# Shaping a nanobody against RQC P-site tRNA stabilizing factor

The target is RQC P-site tRNA stabilizing factor: MRLDKFMKVARLSKRRTVAKEALEAGRVLRAGHTLKPGYQVKSGDELEIHYARRIVTVRVLAVPERPGVRTDPATLYEVIAERAEDDLPPL

The starting nanobody, numbered sequentially along its chain: QVQLQESGGGLVQAGGSLRLSCAASGSTSGILSMGWYRQAPGKQREFVAISEGGITDYAGSVKGRFTISRDNAKNTVYLQMNSLEPEDTAVYYCNVQKLPPEYWGQGTQVTVSA

Predicted starting complex, target first:
Amino acid sequence: MRLDKFMKVARLSKRRTVAKEALEAGRVLRAGHTLKPGYQVKSGDELEIHYARRIVTVRVLAVPERPGVRTDPATLYEVIAERAEDDLPPL
Amino acid sequence: QVQLQESGGGLVQAGGSLRLSCAASGSTSGILSMGWYRQAPGKQREFVAISEGGITDYAGSVKGRFTISRDNAKNTVYLQMNSLEPEDTAVYYCNVQKLPPEYWGQGTQVTVSA
């Protein structure tokens, strides 16, 4: 599954267009490297997400084959770290 | 738990302006996005505007007329609505998202008369 779609399905972003723009701005990293909207997400991936004023690191627990109303978004990842980032510029 | 207080709705003539506010209180640490949705009678709730991570997005029907802004110190989101049209008549809902859960306001009525 594309990372921009995964972020919307997991409710890490409210809208796919917002997720795509954040990815294009280099706000999502894996192992210190920025990811693109088309990155294929895998279980076990640790994603560092730079929101405005917050940095959240999640571990991907599952990648759904077919997203739907039966999938609880909170079952797709776990939060492993959070910190405040007051200097993060707006896009 | 997050509590949402919406304000600023009302009756306005076409071409007029309104400014909606939504203040979040309670467990507000970890709020990631704040935004607005609307529902006209007999229609599904539709997206209006969102502010997430310093990124803003708008429904095509409101782009250029509506402006979302956010005061993070007050945990408050605003929707400036200009050049209002009768088609903008709806209940406007504040939406706030953490990781998770999601919270919705009770809604505020906006009525635009010809």
């Amino acid at each position: 599954m594309r990372l921009d779609k995964f972020m919307k399905v997991a409710r890490l972003s409210k809208r796919r267009t917002v997720a795509k723009e954040a990815l294009e701005a280099g706000r999502v990293l894996r192992a210190g490297h920025t990811l693109k909207p088309g990155y294929q997400v895998k279980s076990g991936d640790e994603l560092e997400i730079h929101y405005a004023r917050r940095i959240v690191t999640v571990r991907v627990l599952a990648v759904p084959e077919r997203p739907g109303v039966r999938t609880d978004p909170a079952t797709l990842y776990e939060v492993i770290a959070e910190r405040a980032e007051d200097d993060l510029p707006p896009l | 738990q997050v509590q949402l207080q919406e304000s600023g709705g009302g009756l306005v003539q076409a071409g007029g302006s309104l400014r909606l506010s939504c203040a979040a209180s309670g467990s507000t640490s970890g709020i990631l996005s704040m935004g607005w949705y609307r529902q006209a009678p007999g229609k599904q709730r539709e997206f209006v505007a969102i502010s997430e991570g310093g990124i803003t997005d708008y429904a095509g029907s409101v782009k250029g007329r509506f402006t979302i802004s956010r005061d993070n110190a007050k945990n408050t989101v605003y929707l400036q609505m200009n050049s209002l049209e009768p088609e903008d008549t709806a209940v406007y809902y504040c939406n706030v998202q953490k990781l998770p859960p999601e919270y919705w306001g009770q809604g505020t009525q906006v009525t635009v008369s010809a």

All structures and binding outcomes here are computed predictions, and none comes from an experiment.

## Side chains across the three CDR loops

Q: What does p.Leu99Val, in the binder's CDR3, do in round 1?

A: Predicted affinity falls sharply. Leu99 rests against target Leu12 and Val56, whereas the valine variant cannot be placed reliably on the target. This hydrophobic patch may need leucine's reach and shape.

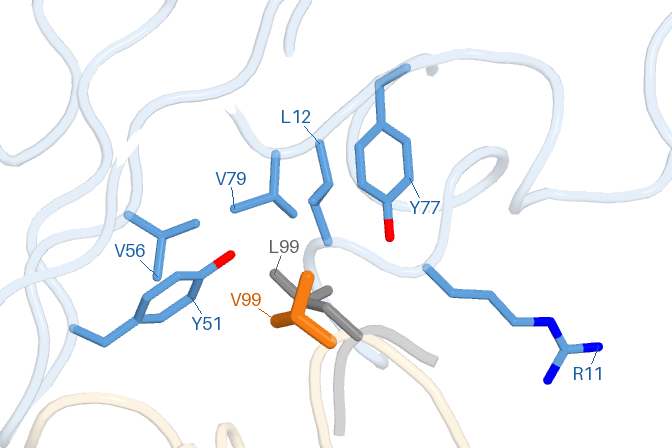
The p.Leu99Val site near target Leu12 and Val56, with the old side chain gray, the new one orange and target residues blue. Dashes in these pictures mark polar contacts in a single prediction; the text follows the consensus of the predictions, so the two can differ.

Q: How does p.Leu32Ile in CDR1 fare in round 2?

A: It ranks better and becomes the best design so far. Both isomers lie against target Tyr51. Elsewhere, binder Asn95 gains a hydrogen bond to target Lys14, and binder Gln97 trades its bond to the target's Arg11 backbone for contact with Lys14. The different branching may subtly reseat the binder.

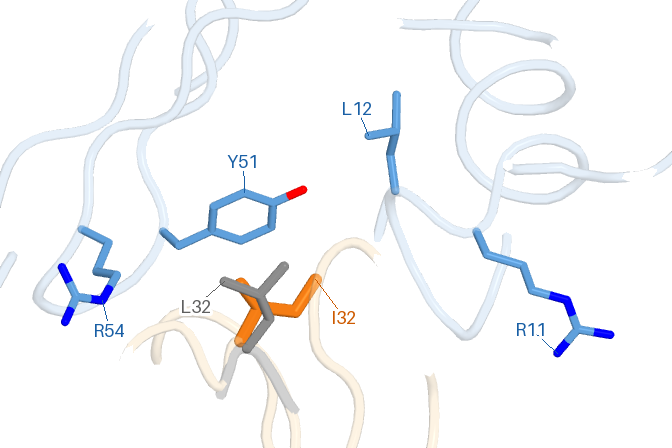
The p.Leu32Ile site beside target Leu12 and Tyr51.

Q: Round 3 adds a small side chain to CDR2 with p.Gly54Ser. What follows?

A: Predicted affinity is much lower. Glycine only grazes target Ala52, and serine only grazes target Arg27, but binder Ile55 loses target Leu91. Contacts explain little here; the loop may need glycine's backbone freedom.

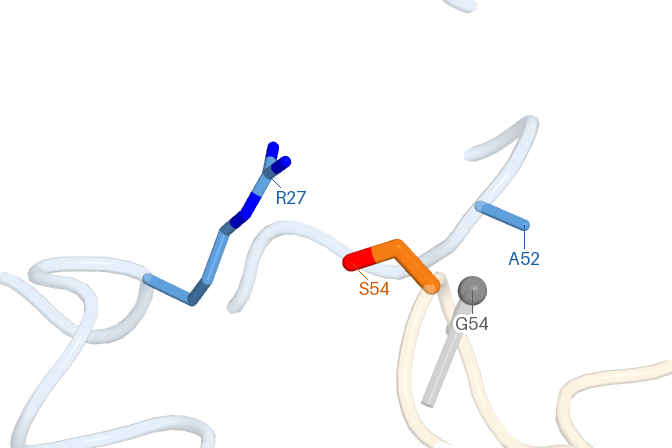
The p.Gly54Ser site with target Arg27 and Ala52.

Q: What about an aromatic ring in CDR3, p.Leu99Tyr, in round 4?

A: The variant is a poorer predicted binder. Tyrosine keeps target Val56 and hydrogen-bonds to target Glu82, but leaves Leu12. The new bond apparently cannot repay packing lost here and at binder Ile55 and Gln97.

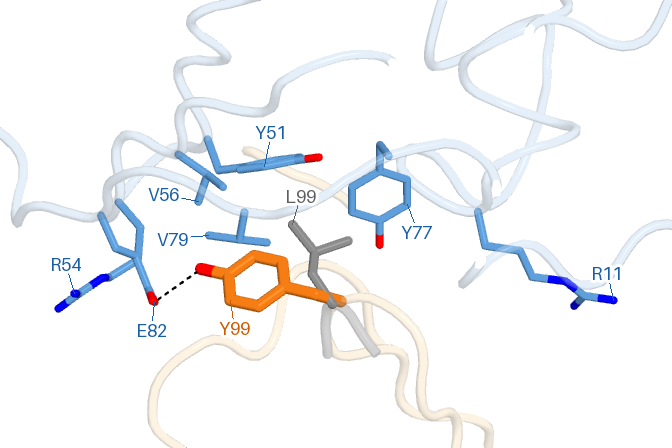
The p.Leu99Tyr site near target Val56 and Glu82.

Q: How does round 5's p.Glu52Tyr, in CDR2, turn out?

A: It ranks far worse. Glu52 hydrogen-bonds to target Ser13 and the Lys14 backbone and touches Val18; with tyrosine, no dependable complex emerges. A bulky ring probably cannot reproduce the carboxylate's polar fit.

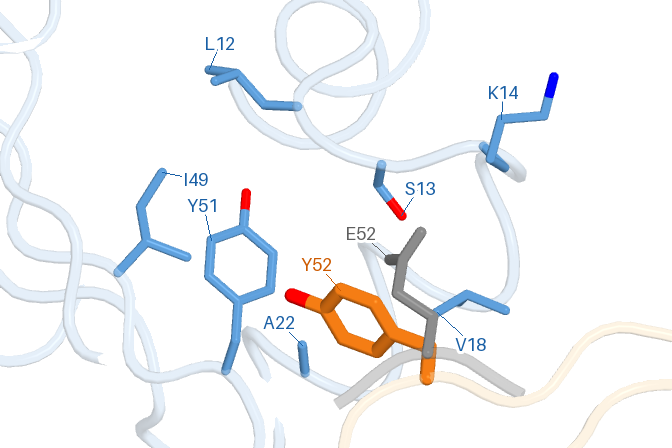
The p.Glu52Tyr variant laid onto the earlier design's pose, near target Ser13, Lys14 and Val18.

Q: What happens next door with p.Gly53Phe in round 6?

A: Predicted affinity rises, and the mutation is carried forward. Where glycine hardly reaches the target, phenylalanine nestles among target Met7, Ala22, Ile49, His50 and Tyr51, with its backbone bonded to Arg27. The ring likely fills a vacant, largely hydrophobic pocket. Binder Glu52 also gains packing with target Lys14 and a bond to the Arg15 backbone.

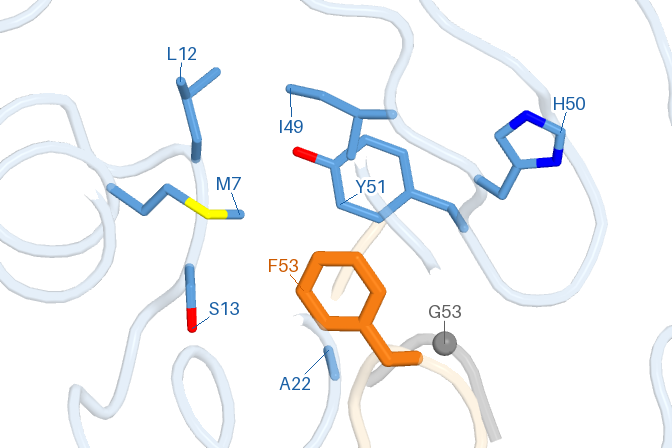
The p.Gly53Phe site among target Met7, Ala22, Ile49 and Tyr51.

Q: Round 7 changes CDR2 and CDR3 through p.Ile55Leu/p.Asn95Tyr. With what result?

A: The pair is predicted to diminish binding. Leu55 meets the same target residues as isoleucine: Val18, Glu21, Ala22 and Leu91. Tyr95 leans on target Lys14 without asparagine's hydrogen bond. That loss may matter, though neither mutation is tested alone.

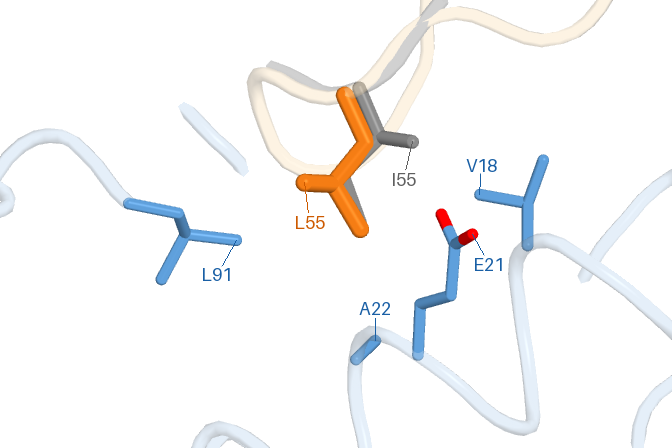
The p.Ile55Leu site with target Val18, Glu21, Ala22 and Leu91.

Q: Where does the CDR2 pair p.Phe53Ala/p.Asp57Glu rank in round 8?

A: It ranks worse. Ala53 retains only target Tyr51 and the backbone bond to Arg27. Glu57 preserves aspartate's salt bridge to target Arg15 and hydrogen bond to Thr17, so the emptied pocket seems the likelier cause, although the two effects are not separated.

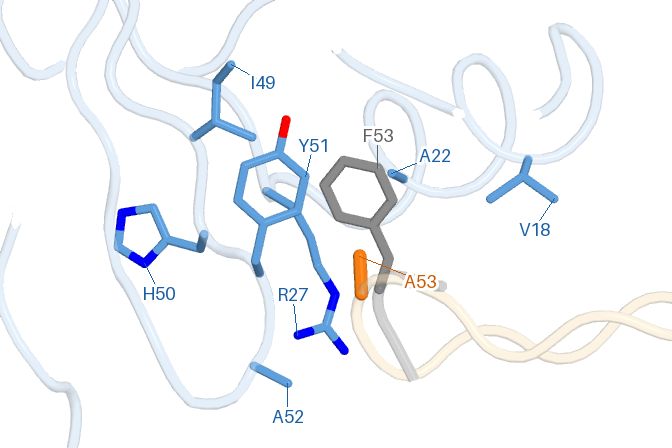
The p.Phe53Ala site near target Ala22, Arg27 and Tyr51.

## CDR1 and CDR3 around target Lys14 and Arg54

Q: What comes of p.Ile31Val/p.Gln97Asp, in CDR1 and CDR3, in round 9?

A: Predicted affinity is higher, and both mutations join the best design so far. Val31 loses isoleucine's faint touch on target Arg54, and Asp97 only skims target Lys14, against which glutamine packs.

Binder Lys98 gains a backbone hydrogen bond to target Arg54, and framework Arg70 replaces binder Ile55 against target Leu91. Meanwhile, binder Asn72 leaves target Arg53, and binder Glu102 loses its salt bridge to target Arg11. These exchanges do not clearly explain the gain, though added negative charge may suit this basic surface.

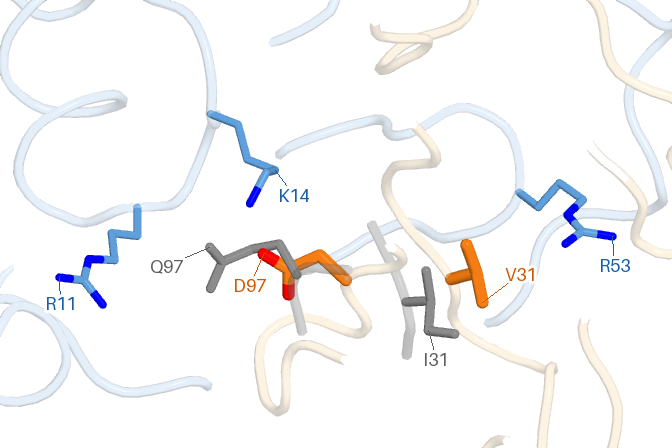
The p.Ile31Val/p.Gln97Asp sites with target Arg11, Lys14 and Arg53.

Q: What does an extra methyl group in CDR1, p.Gly30Ala, do in round 10?

A: Predicted affinity is essentially unchanged, so glycine stays. Alanine keeps the backbone bond to target Arg54 and adds packing there, while binder Arg70 loses target Leu91. The changes may cancel.

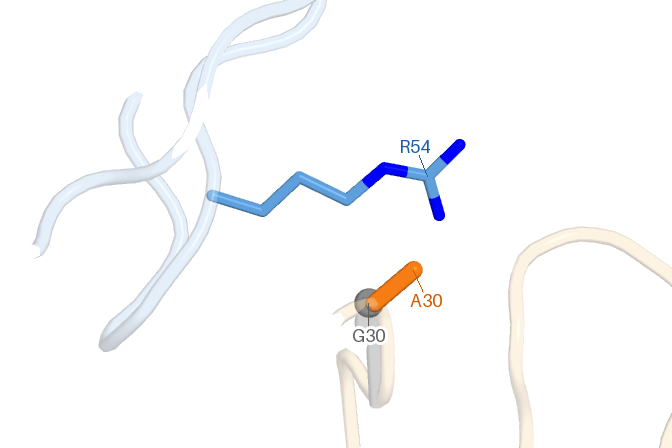
The p.Gly30Ala site beside target Arg54.

Q: Round 11 revisits p.Leu99Tyr in the updated design. How does it do?

A: Again it ranks worse. Tyrosine keeps target Leu12 and Tyr51 but exchanges Val56 for Lys14, and binder Gly30 and Lys98 both lose their backbone bonds to target Arg54. The larger ring may displace the surrounding loops.

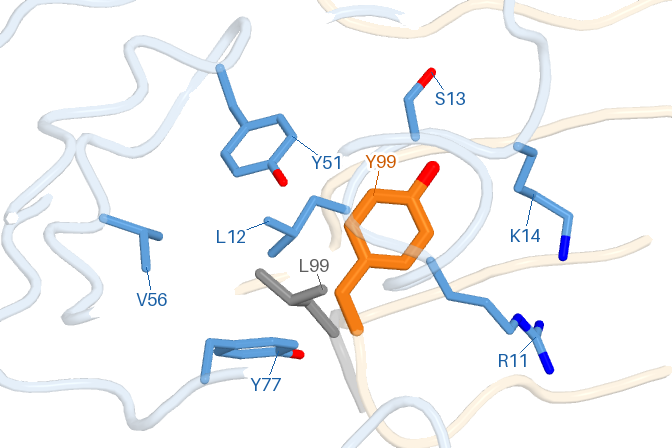
The p.Leu99Tyr site near target Leu12, Lys14 and Tyr51.

## CDR2 and the pocket beside target Tyr51

Q: What is the effect of p.Ser33Pro/p.Phe53Leu, in CDR1 and CDR2, in round 12?

A: Predicted affinity falls steeply. The variant has no trustworthy docked arrangement, so its contacts are unknown. Ser33 only brushes target Lys14, but proline could distort the backbone, while leucine removes the ring from the pocket.

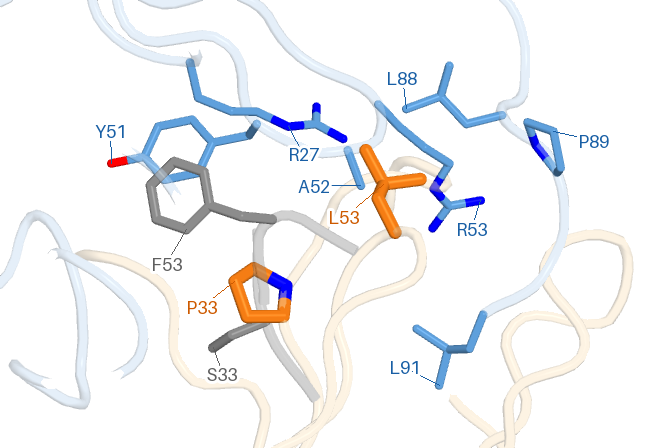
The p.Ser33Pro/p.Phe53Leu variant laid onto the earlier design's pose, near target Arg27, Tyr51 and Ala52.

Q: Round 13 enlarges the ring with p.Phe53Trp. What happens?

A: This is a far poorer predicted binder. Tryptophan reaches target Val18 and Val28 as well as phenylalanine's partners, but loses the backbone bond to target Arg27. Binder Glu52, Arg70 and Leu99 each shed a contact, although binder Asp97 gains a salt bridge to target Arg11. The indole probably overfills the pocket.

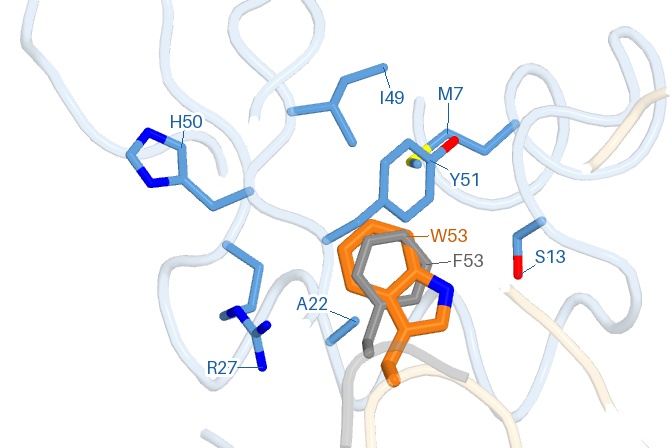
The p.Phe53Trp site among target Met7, Ala22, Arg27 and Tyr51.

Q: How does p.Phe53Leu/p.Leu99Tyr, spanning CDR2 and CDR3, fare in round 14?

A: It ranks much worse. Leu53 touches target Val18, Ala22 and Tyr51 but gives up Met7, Arg27, Ile49 and His50. Tyr99 abandons leucine's hydrophobic partners for target Lys14. Two anchors appear to be compromised together.

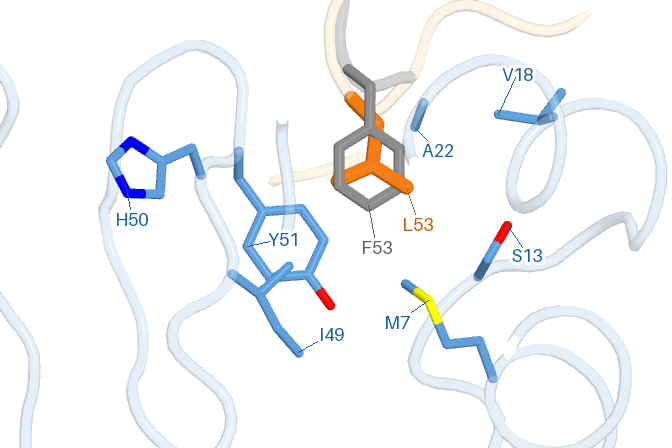
The p.Phe53Leu site with target Val18, Ala22 and Tyr51.

Q: And p.Phe53Asn/p.Leu99Ile, at the same positions, in round 15?

A: Predicted affinity is lower. Asn53 hydrogen-bonds to the target backbone at His50 and Ala52, but its packing shrinks to Tyr51. Ile99 misses target Val56. The new polar bonds seem insufficient to replace the lost hydrophobic contact.

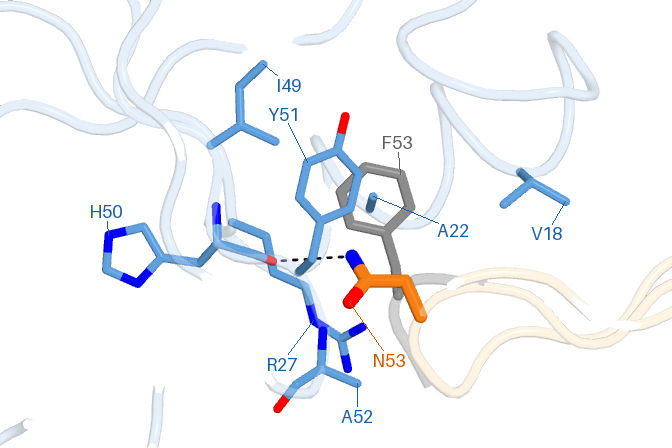
The p.Phe53Asn site near target His50, Tyr51 and Ala52.

Q: What does round 16's p.Phe53Leu/p.Asn95Asp, in CDR2 and CDR3, bring?

A: It is predicted to diminish binding. Asp95 turns the hydrogen bond with target Lys14 into a salt bridge. Leu53 keeps the backbone bond to target Arg27 but again misses Met7, Ile49 and His50, which may outweigh the added charge pairing.

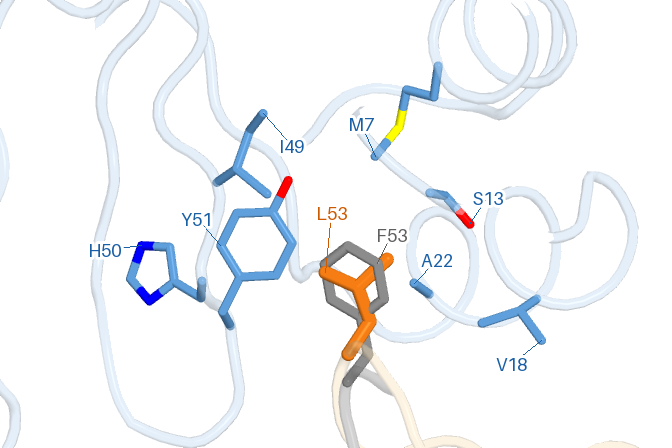
The p.Phe53Leu site with target Met7, Val18, Ala22 and Tyr51.

Q: What does p.Phe53Val do by itself in round 17?

A: Predicted affinity is far lower. Valine touches only target Tyr51 and lacks the backbone bond to Arg27, while neighboring binder Glu52 loses contacts with target Lys14 and Arg15. This short, branched side chain probably fits the pocket poorly.

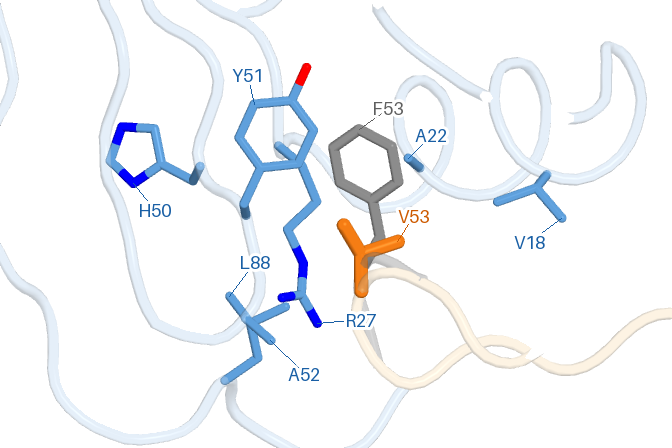
The p.Phe53Val site near target Ala22, Arg27 and Tyr51.

## The target stretch from Arg11 to Val18

Q: Round 18 trims CDR2 with p.Ile50Val. How does it rank?

A: About the same, and isoleucine is retained. Either residue lies against target Lys14, which now also meets binder Ser33 and Asp97. The extra methyl group appears dispensable.

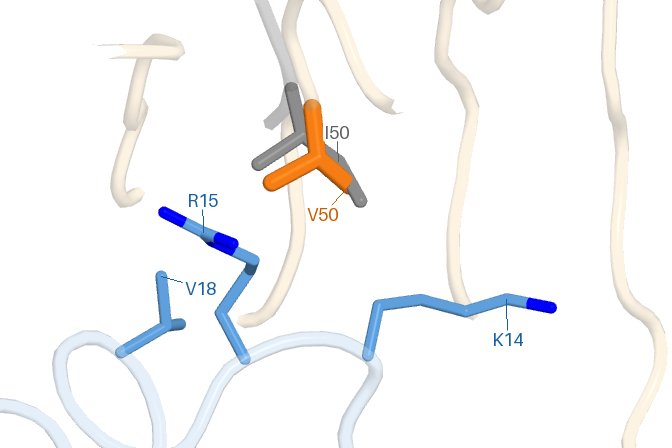
The p.Ile50Val site beside target Lys14, Arg15 and Val18.

Q: What follows from p.Asp57Glu/p.Asp97Tyr, in CDR2 and CDR3, in round 19?

A: Predicted affinity falls. Glu57 maintains the links to target Arg15, Thr17 and Val18. Tyr97 makes more contact than aspartate, resting on target Arg11 and Lys14 and bonding to the Arg11 backbone. However, binder Glu52 loses part of its hold on target Lys14 and Arg15, and binder Arg70 leaves target Leu91. Those losses or the removed charge could contribute, and neither mutation is isolated.

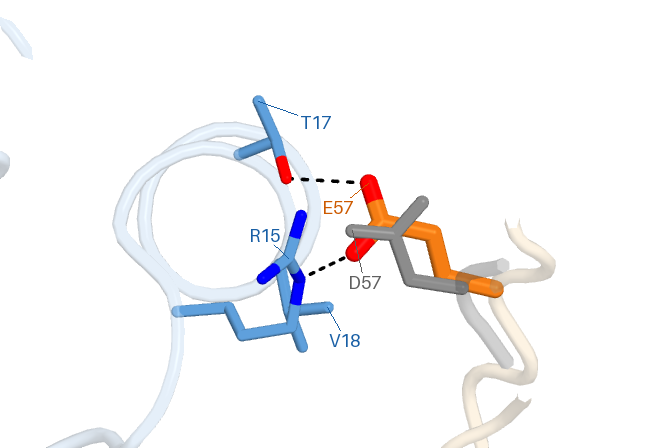
The p.Asp57Glu site with target Arg15, Thr17 and Val18.

## The whole interface

The best design overall comes from round 9. It carries p.Ile31Val/p.Leu32Ile/p.Gly53Phe/p.Gln97Asp, ranks far better than the start and has a confidently predicted interface.

Its sequence is: QVQLQESGGGLVQAGGSLRLSCAASGSTSGVISMGWYRQAPGKQREFVAISEFGITDYAGSVKGRFTISRDNAKNTVYLQMNSLEPEDTAVYYCNVDKLPPEYWGQGTQVTVSA

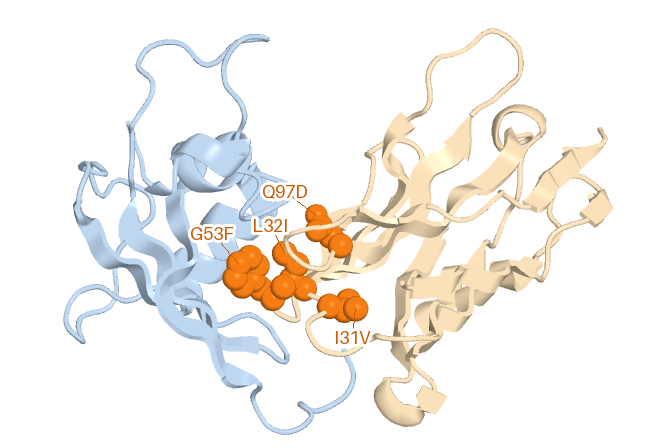
The final complex, with the target pale blue, the binder pale orange and side chains that differ from the start as orange spheres.

The predictions favor a binder with two closely fitted hydrophobic anchors: Phe53 in the pocket formed by target Met7, Ala22, Ile49, His50 and Tyr51, and Leu99 against target Leu12, Tyr51 and Val56. Binder Ile32 is preferred to leucine beside target Tyr51, and binder Ile55 covers the target helix at Val18, Glu21 and Ala22.

Around these anchors, the favored design offers acidic and polar groups. Binder Glu52 bonds to target Ser13 and the adjoining backbone, binder Asp57 pairs with target Arg15, and binder Asn95 and Glu102 hold target Lys14. Binder Val31 and Asp97 are supported only as a pair, while positions 30 and 50 tolerate the small changes tried.

The predictions argue against a smaller or larger residue at binder position 53, valine or tyrosine at 99, tyrosine at 52, and serine in place of Gly54. They favor side chains that fit without disturbing their neighbors' bonds over those that simply touch more of the target.